# Substitutions in a minibinder against a Burkholderiales phage tail protein

The starting design is a 63-residue minibinder that lays two of its strands against strands of a phage tail protein from Burkholderiales. All structures and outcomes here are computed predictions, untested by experiment.

Target sequence: MRENLATFQTLSVSGDGTLKASGAGAANLIELTKHVANPIATGGQPVVWVRMTFPDLTFTFFAILSNLSRSAPFDDVVTYSFEASATASDYGLIVEDTPSVVTPTSVTVTPATVSITEGATQALTATVGPAGAPQAVTYTSASNAVATVSAAGVVTGVAAGTTTITVRSATAPNVTATVSVTVTEP

Starting design: RIYFYDYDNPEPEYDEDSDLYTYYQNGYFEDDDGEEYDAKIRFIFDKDSDNPQLFIFIDPTPR

Structure prediction before any mutation:
């Protein structure tokens, strides 16, 4: 289960700077701050997929945001800093030759519909196309009150109702598939 | 290391088909050898799920 690139624990990305408090750049960082300030949504940790595309190599990895800070505005100046450090995932560190990157165009999920009772589970199998594309995906539930989904794609029924699971490529997040979930009383 | 600029970045975008918001940030990246690259950073996330996922895509280009 541990990733095949154990030495990637030194891989990190950080950023900092000063921004005009009313500028568009500061507004974009405020939205990021709002996202990571809700650790319940990420299981108690602010997690992120990071992709860095250099001319020769492209790196994709799962990370924890460990330092996200913002100063109070002073004289229309705000300071920001962050650090994202690689952490374990089922997919490890993905390294690609940038000229040879295979961009995902599809996600296929089996089963495409789930019908389970409260407390039951259903595993999903995701395949990212075309052949050669990175297979890393994320799973999100539109309503955890109805059904939850694990990072490995295991759906658990919670309460009677309907919801959807969105499966996204981690290297091309706009490439998705949805799974319809119906949870019923036993 | 990435250093952010405080001037006009593209407006945020919402993609209805994927349900993703993209926020853009211009900056530059300095590697361990002091080489500088222009950097275009995208912060991509969905806001409509109970367990949102954040993506940070960084595209350094040589100066």
């Amino acid at each position: 289960m541990r990733e095949n690139l154990a030495t990637f624990q030194t891989l990190s990305v950080s950023g900092d700077g000063t921004l005009k408090a009313s500028g568009a750049g500061a507004a974009n960082l405020i939205e990021l701050t709002k996202h990571v300030a809700n650790p319940i949504a990420t299981g108690g940790q602010p997690v992120v997929w990071v992709r860095m595309t250099f001319p020769d190599l492209t790196f994709t990895f799962f990370a924890i945001l460990s330092n996200l800070s913002r100063s109070a505005p002073f004289d229309d100046v705000v300071t920001y800093s962050f650090e994202a450090s690689a952490t374990a995932s089922d997919y490890g560190l993905i390294v690609e030759d940038t000229p040879s990157v295979v961009t995902p165009t599809s996600v296929t999920v089996t089963p495409a519909t789930v019908s389970i009772t409260e407390g039951a589970t259903q595993a999903l199998t995701a395949t990212v196309g075309p052949a050669g594309a990175p297979q890393a995906v994320t799973y999100t539930s539109a309503s955890n009150a109805v059904a939850t989904v694990s990072a490995a794609g295991v759906v658990t029924g919670v309460a009677a109702g309907t919801t959807t699971i969105t499966v996204r490529s981690a290297t091309a997040p706009n490439v998705t598939a949805t799974v319809s979930v119906t949870v019923t009383e036993p | 290391r990435i250093y952010f600029y405080d001037y006009d970045n593209p407006e945020p975008e919402y993609d209805e088909d994927s349900d993703l918001y993209t926020y853009y940030q211009n900056g530059y990246f300095e590697d361990d050898d002091g080489e500088e690259y222009d950097a275009k950073i995208r912060f991509i996330f969905d806001k409509d799920s109970d367990n949102p996922q954040l993506f940070i895509f960084i595209d350094p280009t040589p100066r």

Near one end of the binder, Ile2 pairs its backbone with target Ser14 and Asp16, while Phe4 reaches target Phe82. Near the other, Leu54, Ile56 and Ile58 pair with the target strand running from Trp49 to Thr53. Between them, Phe55 and Phe57 face a patch around target Pro173. Throughout, residues belong to the binder unless marked as the target's.

## p.Phe45Gln, p.Ser49Leu and p.Asn51Phe

How does the design with p.Phe45Gln, p.Ser49Leu and p.Asn51Phe compare with the starting design in predicted affinity?

Prediction: It falls short, so the starting design remains the baseline. Phe45 originally grazes target Glu31 and His35, while Ser49 and Asn51 skim target Thr140 and Ser141. Larger hydrophobic groups may suit that polar patch poorly, but the variant cannot be placed reliably enough to tell.

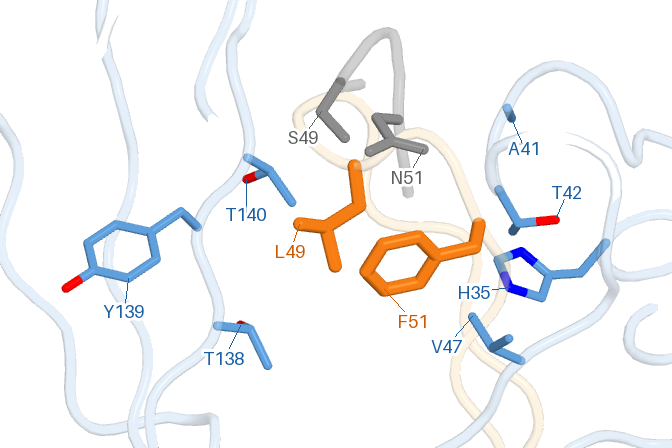
p.Asn51Phe and p.Ser49Leu are laid onto the baseline pose near target Ala41 and Thr140, with old side chains gray, new ones orange and target residues blue. Throughout, dashed lines are the polar contacts of just the one model drawn; the description keeps to bonds found in a majority of the models.

## p.Phe4Pro, p.Asp6Asn and p.Ser49Asp

Should the design with p.Phe4Pro, p.Asp6Asn and p.Ser49Asp be considered a downgrade?

Prediction: Yes, a large one, and the baseline stays. There, Phe4 rests against target Asp16 and Phe82, Asp6 hydrogen-bonds to the backbone of target Lys20, and Ser49 is peripheral. The variant finds no dependable pose. Proline lacks both the aromatic ring and a backbone NH for strand pairing, making it a plausible, though unisolated, cause.

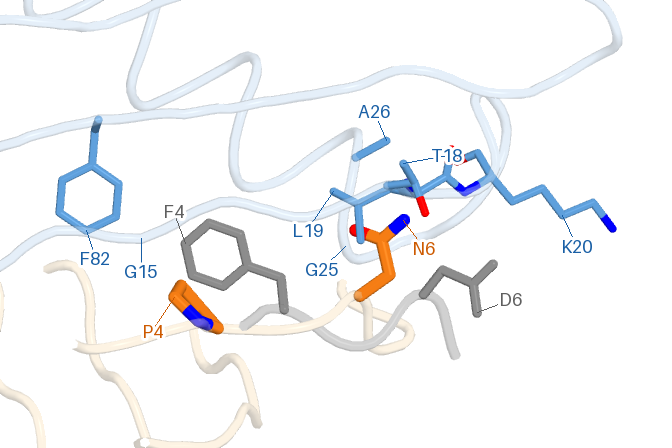
p.Phe4Pro and p.Asp6Asn are laid onto the baseline pose beside target Leu19, Lys20 and Phe82.

## p.Leu20Tyr and p.Asp50Asn

True or false: p.Leu20Tyr with p.Asp50Asn weakens predicted binding.

Prediction: True, expected binding is far weaker, and neither is kept. Leu20 sits against target Arg168, Pro173 and Asn174, and Asp50 hydrogen-bonds to the backbone of target Asn144. Tyrosine may crowd the first site, or losing the charge may unsettle the second. The variant's position is too uncertain to decide.

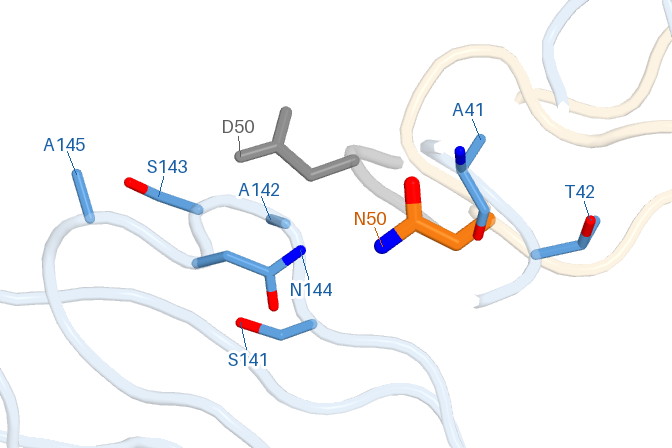
p.Asp50Asn is laid onto the baseline pose near target Ser143 and Asn144.

## p.Arg1Gly, p.Ile2Leu and p.Gln25Leu

Would the design with p.Arg1Gly, p.Ile2Leu and p.Gln25Leu be expected to bind more weakly than the baseline, or more strongly?

Prediction: More strongly, most likely, and it becomes the baseline. Gly1, like Arg1, hardly meets the target. Leu2 keeps the backbone pairing but loses contact with target Val13. Position 25 trades a glancing contact with target Gly25 for one with target Leu19, a reasonable partner for leucine. Lys47 loses its salt bridge to target Glu31. These contacts do not clearly explain the gain.

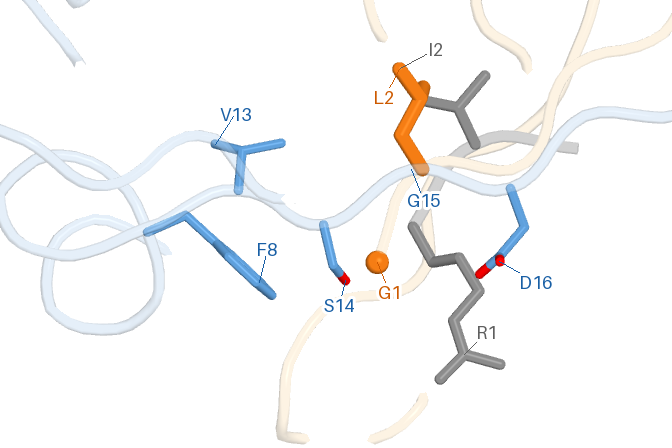
p.Ile2Leu and p.Arg1Gly appear beside target Val13, Ser14 and Asp16.

## p.Leu2Ile and p.Pro60Leu

How does the design with p.Leu2Ile and p.Pro60Leu compare with the baseline in modelled affinity?

Prediction: It outperforms the baseline and replaces it. The restored Ile2 regains target Val13. Leu60 keeps proline's contact with target Phe54 and adds a backbone hydrogen bond to target Thr53. Replacing proline frees an NH, which probably extends the strand pairing, though either substitution could contribute.

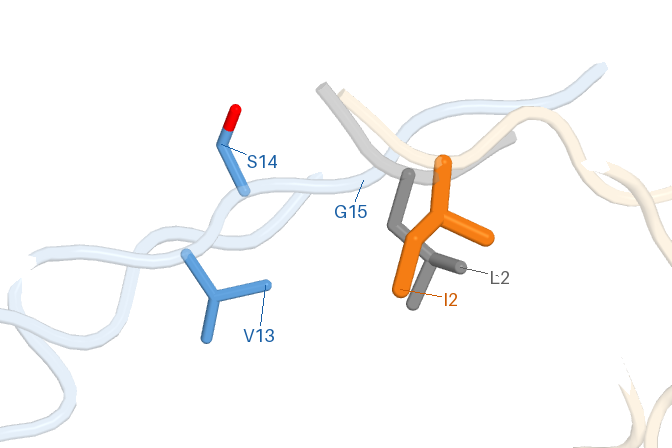
p.Leu2Ile appears beside target Val13, Ser14 and Gly15.

## p.Phe4His, p.Asp6Glu and p.Tyr37Ser

Is the design with p.Phe4His, p.Asp6Glu and p.Tyr37Ser a downgrade from the baseline?

Prediction: Yes, a severe one, and it is dropped. In the baseline, Phe4 covers target Gly15 to Gly17 and Phe82, Asp6 meets target Leu19 and Lys20, and Tyr37 leans on target Phe54. No convincing pose emerges afterward. A more polar ring at 4, a longer acid at 6 and a missing ring at 37 could each be responsible.

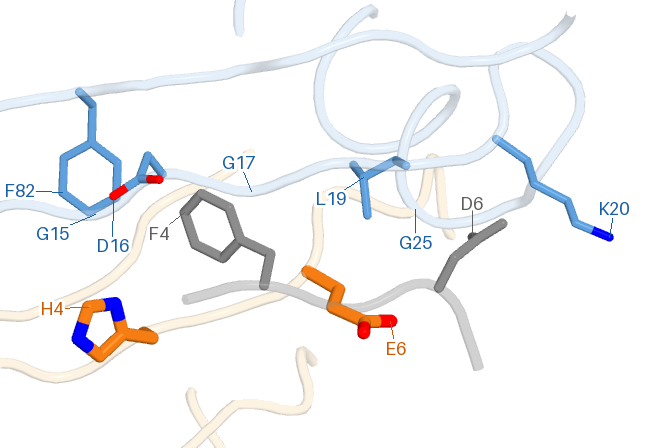
p.Phe4His and p.Asp6Glu are laid onto the baseline pose near target Asp16, Lys20 and Phe82.

## p.Tyr3Glu, p.Asp46Glu and p.Phe57Arg

True or false: p.Tyr3Glu, p.Asp46Glu and p.Phe57Arg together weaken predicted binding.

Prediction: False; computed binding barely shifts, and the baseline stays. The longer Glu46 reaches target Thr140 with a hydrogen bond and target Arg168 with a salt bridge. However, Arg57 gives up the ring's contacts with target Thr171 and Pro173 and puts a like charge beside target Arg51, while Glu3 loses tyrosine's contact with target Gly17. Gains and losses may cancel.

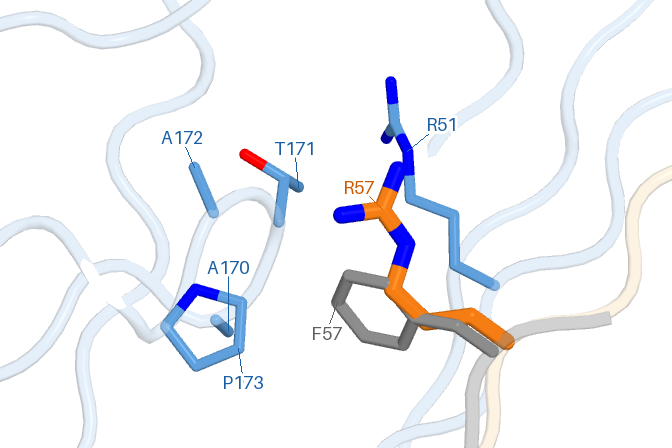
p.Phe57Arg appears with target Arg51, Thr171 and Pro173.

## p.Phe55Ile, p.Ile58Leu and p.Pro62Ile

Would p.Phe55Ile, p.Ile58Leu and p.Pro62Ile make modelled binding weaker or stronger?

Prediction: Much weaker, most likely, so none is kept. Phe55 spans target Trp49, Thr138, Arg168, Ala170 and Pro173, whereas Ile55 retains only the arginine. The strand also slips by two residues. Leu58 takes over Ile56's backbone partners, and position 62 moves from target Pro55 to target Thr53 and Phe54. The broad ring may help hold the register, although this design does not isolate it.

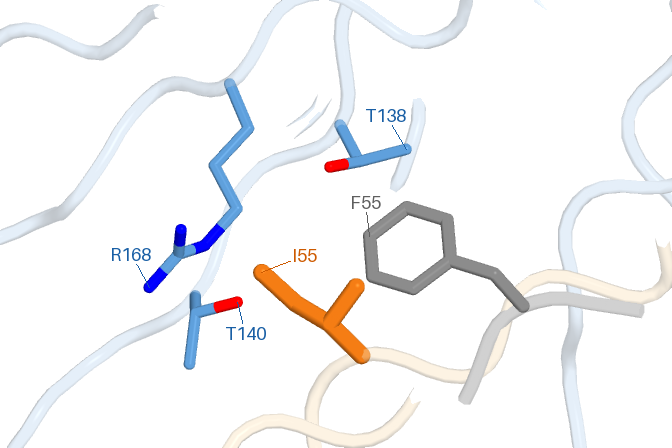
p.Phe55Ile appears near target Thr138, Thr140 and Arg168, with the old binder laid onto the new pose.

## p.Tyr23Ile, p.Tyr24Arg and p.Phe57Leu

How does predicted affinity with p.Tyr23Ile, p.Tyr24Arg and p.Phe57Leu compare with the baseline's?

Prediction: It matches closely, and the baseline stands. Ile23 keeps target Asn28 and exchanges target Glu31 for target Leu29. Arg24 loses the hydrogen bond to target Asn28, and Leu57 holds only target Arg51. Meanwhile, Phe4 gains a backbone bond to target Thr18. The lost contacts appear dispensable or compensated.

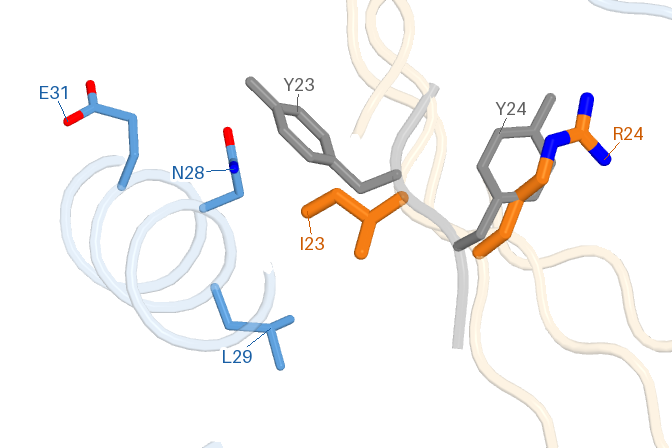
p.Tyr23Ile and p.Tyr24Arg appear beside target Asn28, Leu29 and Glu31.

## p.Asp6Tyr, p.Phe57Trp and p.Asp59Trp

Do p.Asp6Tyr, p.Phe57Trp and p.Asp59Trp amount to a downgrade?

Prediction: Yes, a large one, leaving the baseline unchanged. Tyr6 loses aspartate's hold on target Leu19 and Lys20. Trp57 keeps target Arg51 but trades target Thr171 and Pro173 for target Trp49, and Trp59 presses on target Thr53, previously only grazed. The binder shifts, and Ile2 and Phe4 lose their backbone bonds to target Asp16. The added bulk may prevent both strands from seating together.

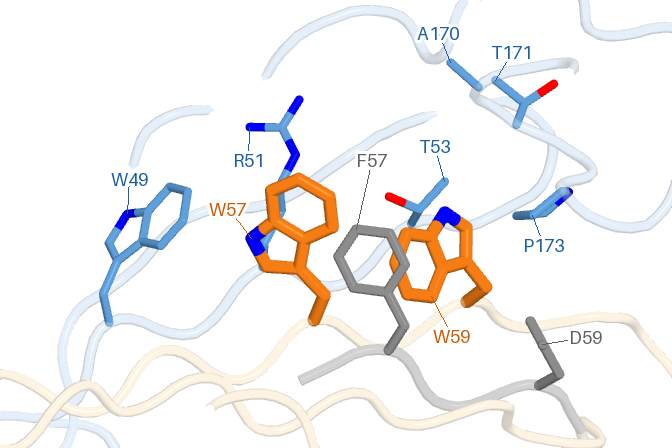
p.Phe57Trp and p.Asp59Trp appear with target Trp49, Arg51 and Thr53.

## p.Asp46Ser and p.Ile56Lys

True or false: p.Asp46Ser with p.Ile56Lys weakens expected binding.

Prediction: True, modelled binding is far weaker, and both are discarded. Asp46 only brushes the target, but Ile56 lies against target Val48 in the middle of the paired strand. The variant has no trustworthy placement. Putting lysine's charge into that hydrophobic site seems the likelier cause.

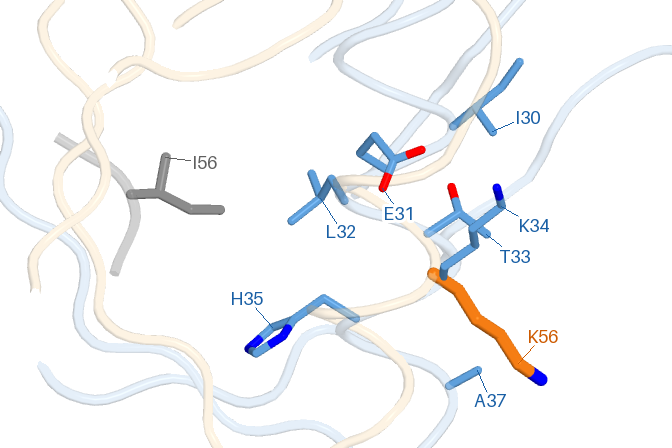
p.Ile56Lys is laid onto the baseline pose near target Glu31, Leu32 and His35.

## p.Tyr24Thr, p.Asp33Asn and p.Leu60Val

Would p.Tyr24Thr, p.Asp33Asn and p.Leu60Val make computed binding weaker or stronger?

Prediction: Stronger, most likely, and all three enter the baseline. Thr24 loses the bond to target Asn28, and Asn33 loses a faint contact with target Arg2. Val60 meets target Thr53 and Phe54 just as leucine does. Elsewhere, Phe4 and Asp6 gain backbone bonds to target Thr18, and Ile41 reaches target Phe82. Threonine and valine are β-branched and favor strands, so the benefit may be indirect.

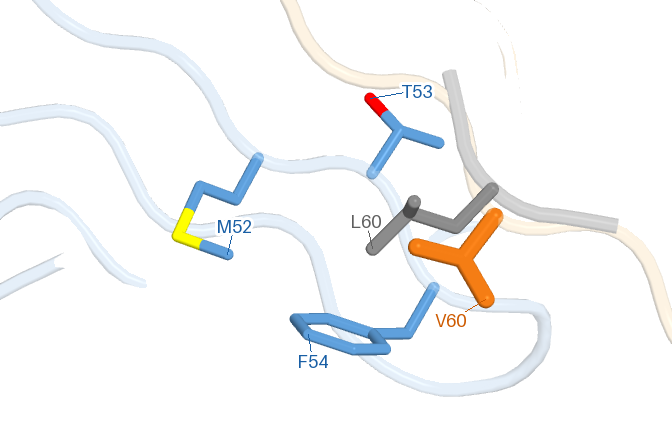
p.Leu60Val appears beside target Met52, Thr53 and Phe54.

## p.Ile2Leu, p.Leu54Val and p.Phe57Gln

How does the design with p.Ile2Leu, p.Leu54Val and p.Phe57Gln compare with the baseline in expected affinity?

Prediction: It falls short and is set aside. Leu2 touches target Val13 but loses the backbone bond to target Ser14. Val54 retains target Leu32, His35 and Val48, though it may fill the space less well. Gln57 replaces ring packing against target Thr171 and Pro173 with a hydrogen bond to that threonine's backbone. No single cause is isolated.

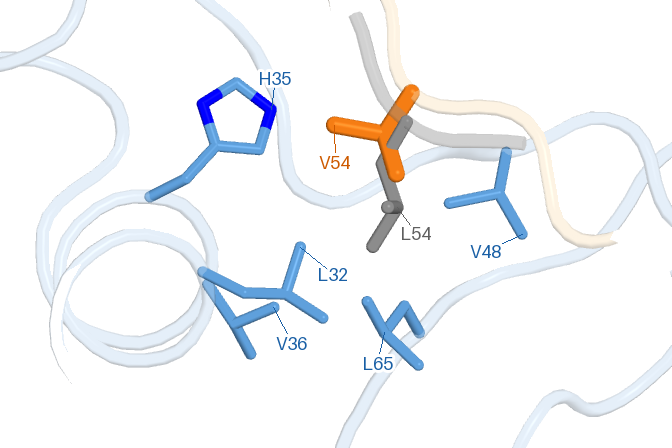
p.Leu54Val appears among target Leu32, His35 and Val48.

## p.Asp6Phe, p.Ser18Asp and p.Ile58Val

Should the design with p.Asp6Phe, p.Ser18Asp and p.Ile58Val count as a downgrade?

Prediction: Yes, a downgrade, so the baseline holds. Asp18 preserves serine's contacts, while the shorter Val58 keeps target Met52 but loses target Val13. Position 6 leaves target Thr18 and Leu19 for target Asp16 and Gly17, where Phe4 loses its packing as the binder moves. The new ring may compete for Phe4's site.

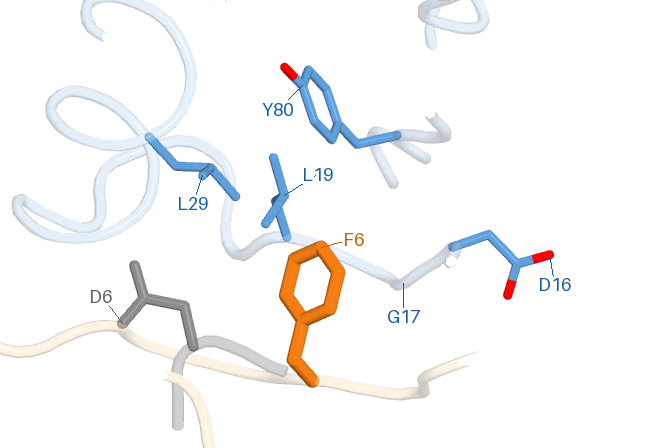
p.Asp6Phe appears near target Asp16, Gly17 and Leu19, with the old binder laid onto the new pose.

## p.Phe57Leu, p.Asp59Pro and p.Val60Leu

True or false: p.Phe57Leu, p.Asp59Pro and p.Val60Leu together weaken modelled binding.

Prediction: True, predicted binding is much weaker, and none carries forward. Leu57 loses target Thr171 and Pro173, but positions 59 and 60 keep their partners, so local contacts hardly explain so large a drop. Both leucines are tolerated in earlier designs, which casts suspicion on proline straining the strand. Farther away, Phe4 loses its bond to target Thr18.

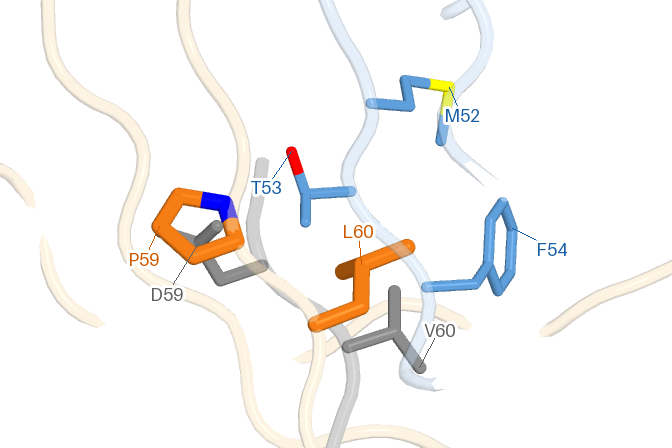
p.Val60Leu and p.Asp59Pro appear beside target Met52, Thr53 and Phe54.

## p.Tyr7Asp, p.Tyr23Ile and p.Gln53Ile

Would p.Tyr7Asp, p.Tyr23Ile and p.Gln53Ile make predicted binding weaker or stronger?

Prediction: Probably neither; the two designs are roughly equal, and the baseline stays. Asp7 loses a slight contact with target Lys20, and Ile23 adds target Leu29. Ile53 gives up glutamine's hydrogen bonds to target Thr138 and Arg168, lying instead against target Thr138 and Thr140. Nonpolar contact may offset the lost bonds.

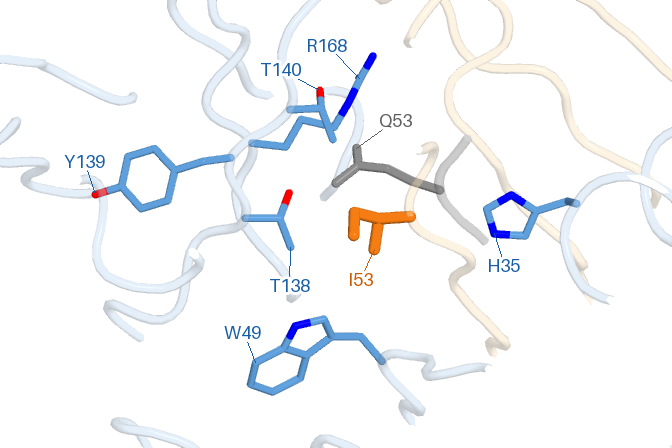
p.Gln53Ile appears with target Thr138, Thr140 and Arg168.

## The resulting design

The best design overall carries p.Arg1Gly, p.Tyr24Thr, p.Gln25Leu, p.Asp33Asn and p.Pro60Val. It is predicted to be far better than the start, with a confidently modelled interface.

Final design: GIYFYDYDNPEPEYDEDSDLYTYTLNGYFEDDNGEEYDAKIRFIFDKDSDNPQLFIFIDVTPR

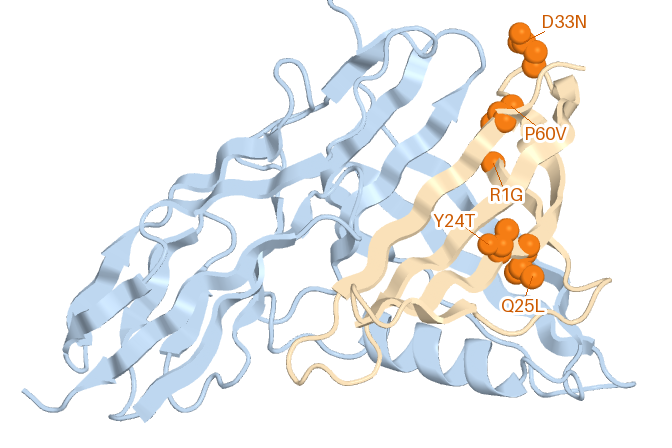
The whole final complex shows the target in pale blue and the binder in pale orange, with side chains that differ from the start as orange spheres.

## What this target wants from a binder

The predictions favor two paired strands. Binder positions 2 to 6 run along target Ser14 to Thr18, and binder positions 54 to 60 along target Trp49 to Thr53. On the first, they favor Phe4 against target Phe82 and a small acid at 6. Every design replacing either fares worse, though always alongside other substitutions.

On the second, they favor aliphatic side chains at 54, 56, 58 and 60, facing target Leu32, Val48, Phe82, Met52 and Phe54, with a free backbone NH at 60. On the opposite face, they favor a broad ring at 55, joined by Leu20 near target Arg168 and Pro173. Positions 23, 24 and 53 appear more forgiving, as does 57 in some combinations.

The predictions suggest avoiding proline within either paired strand, charge at 56, aromatic bulk at 6 or 20, and combinations that pull the strands out of register.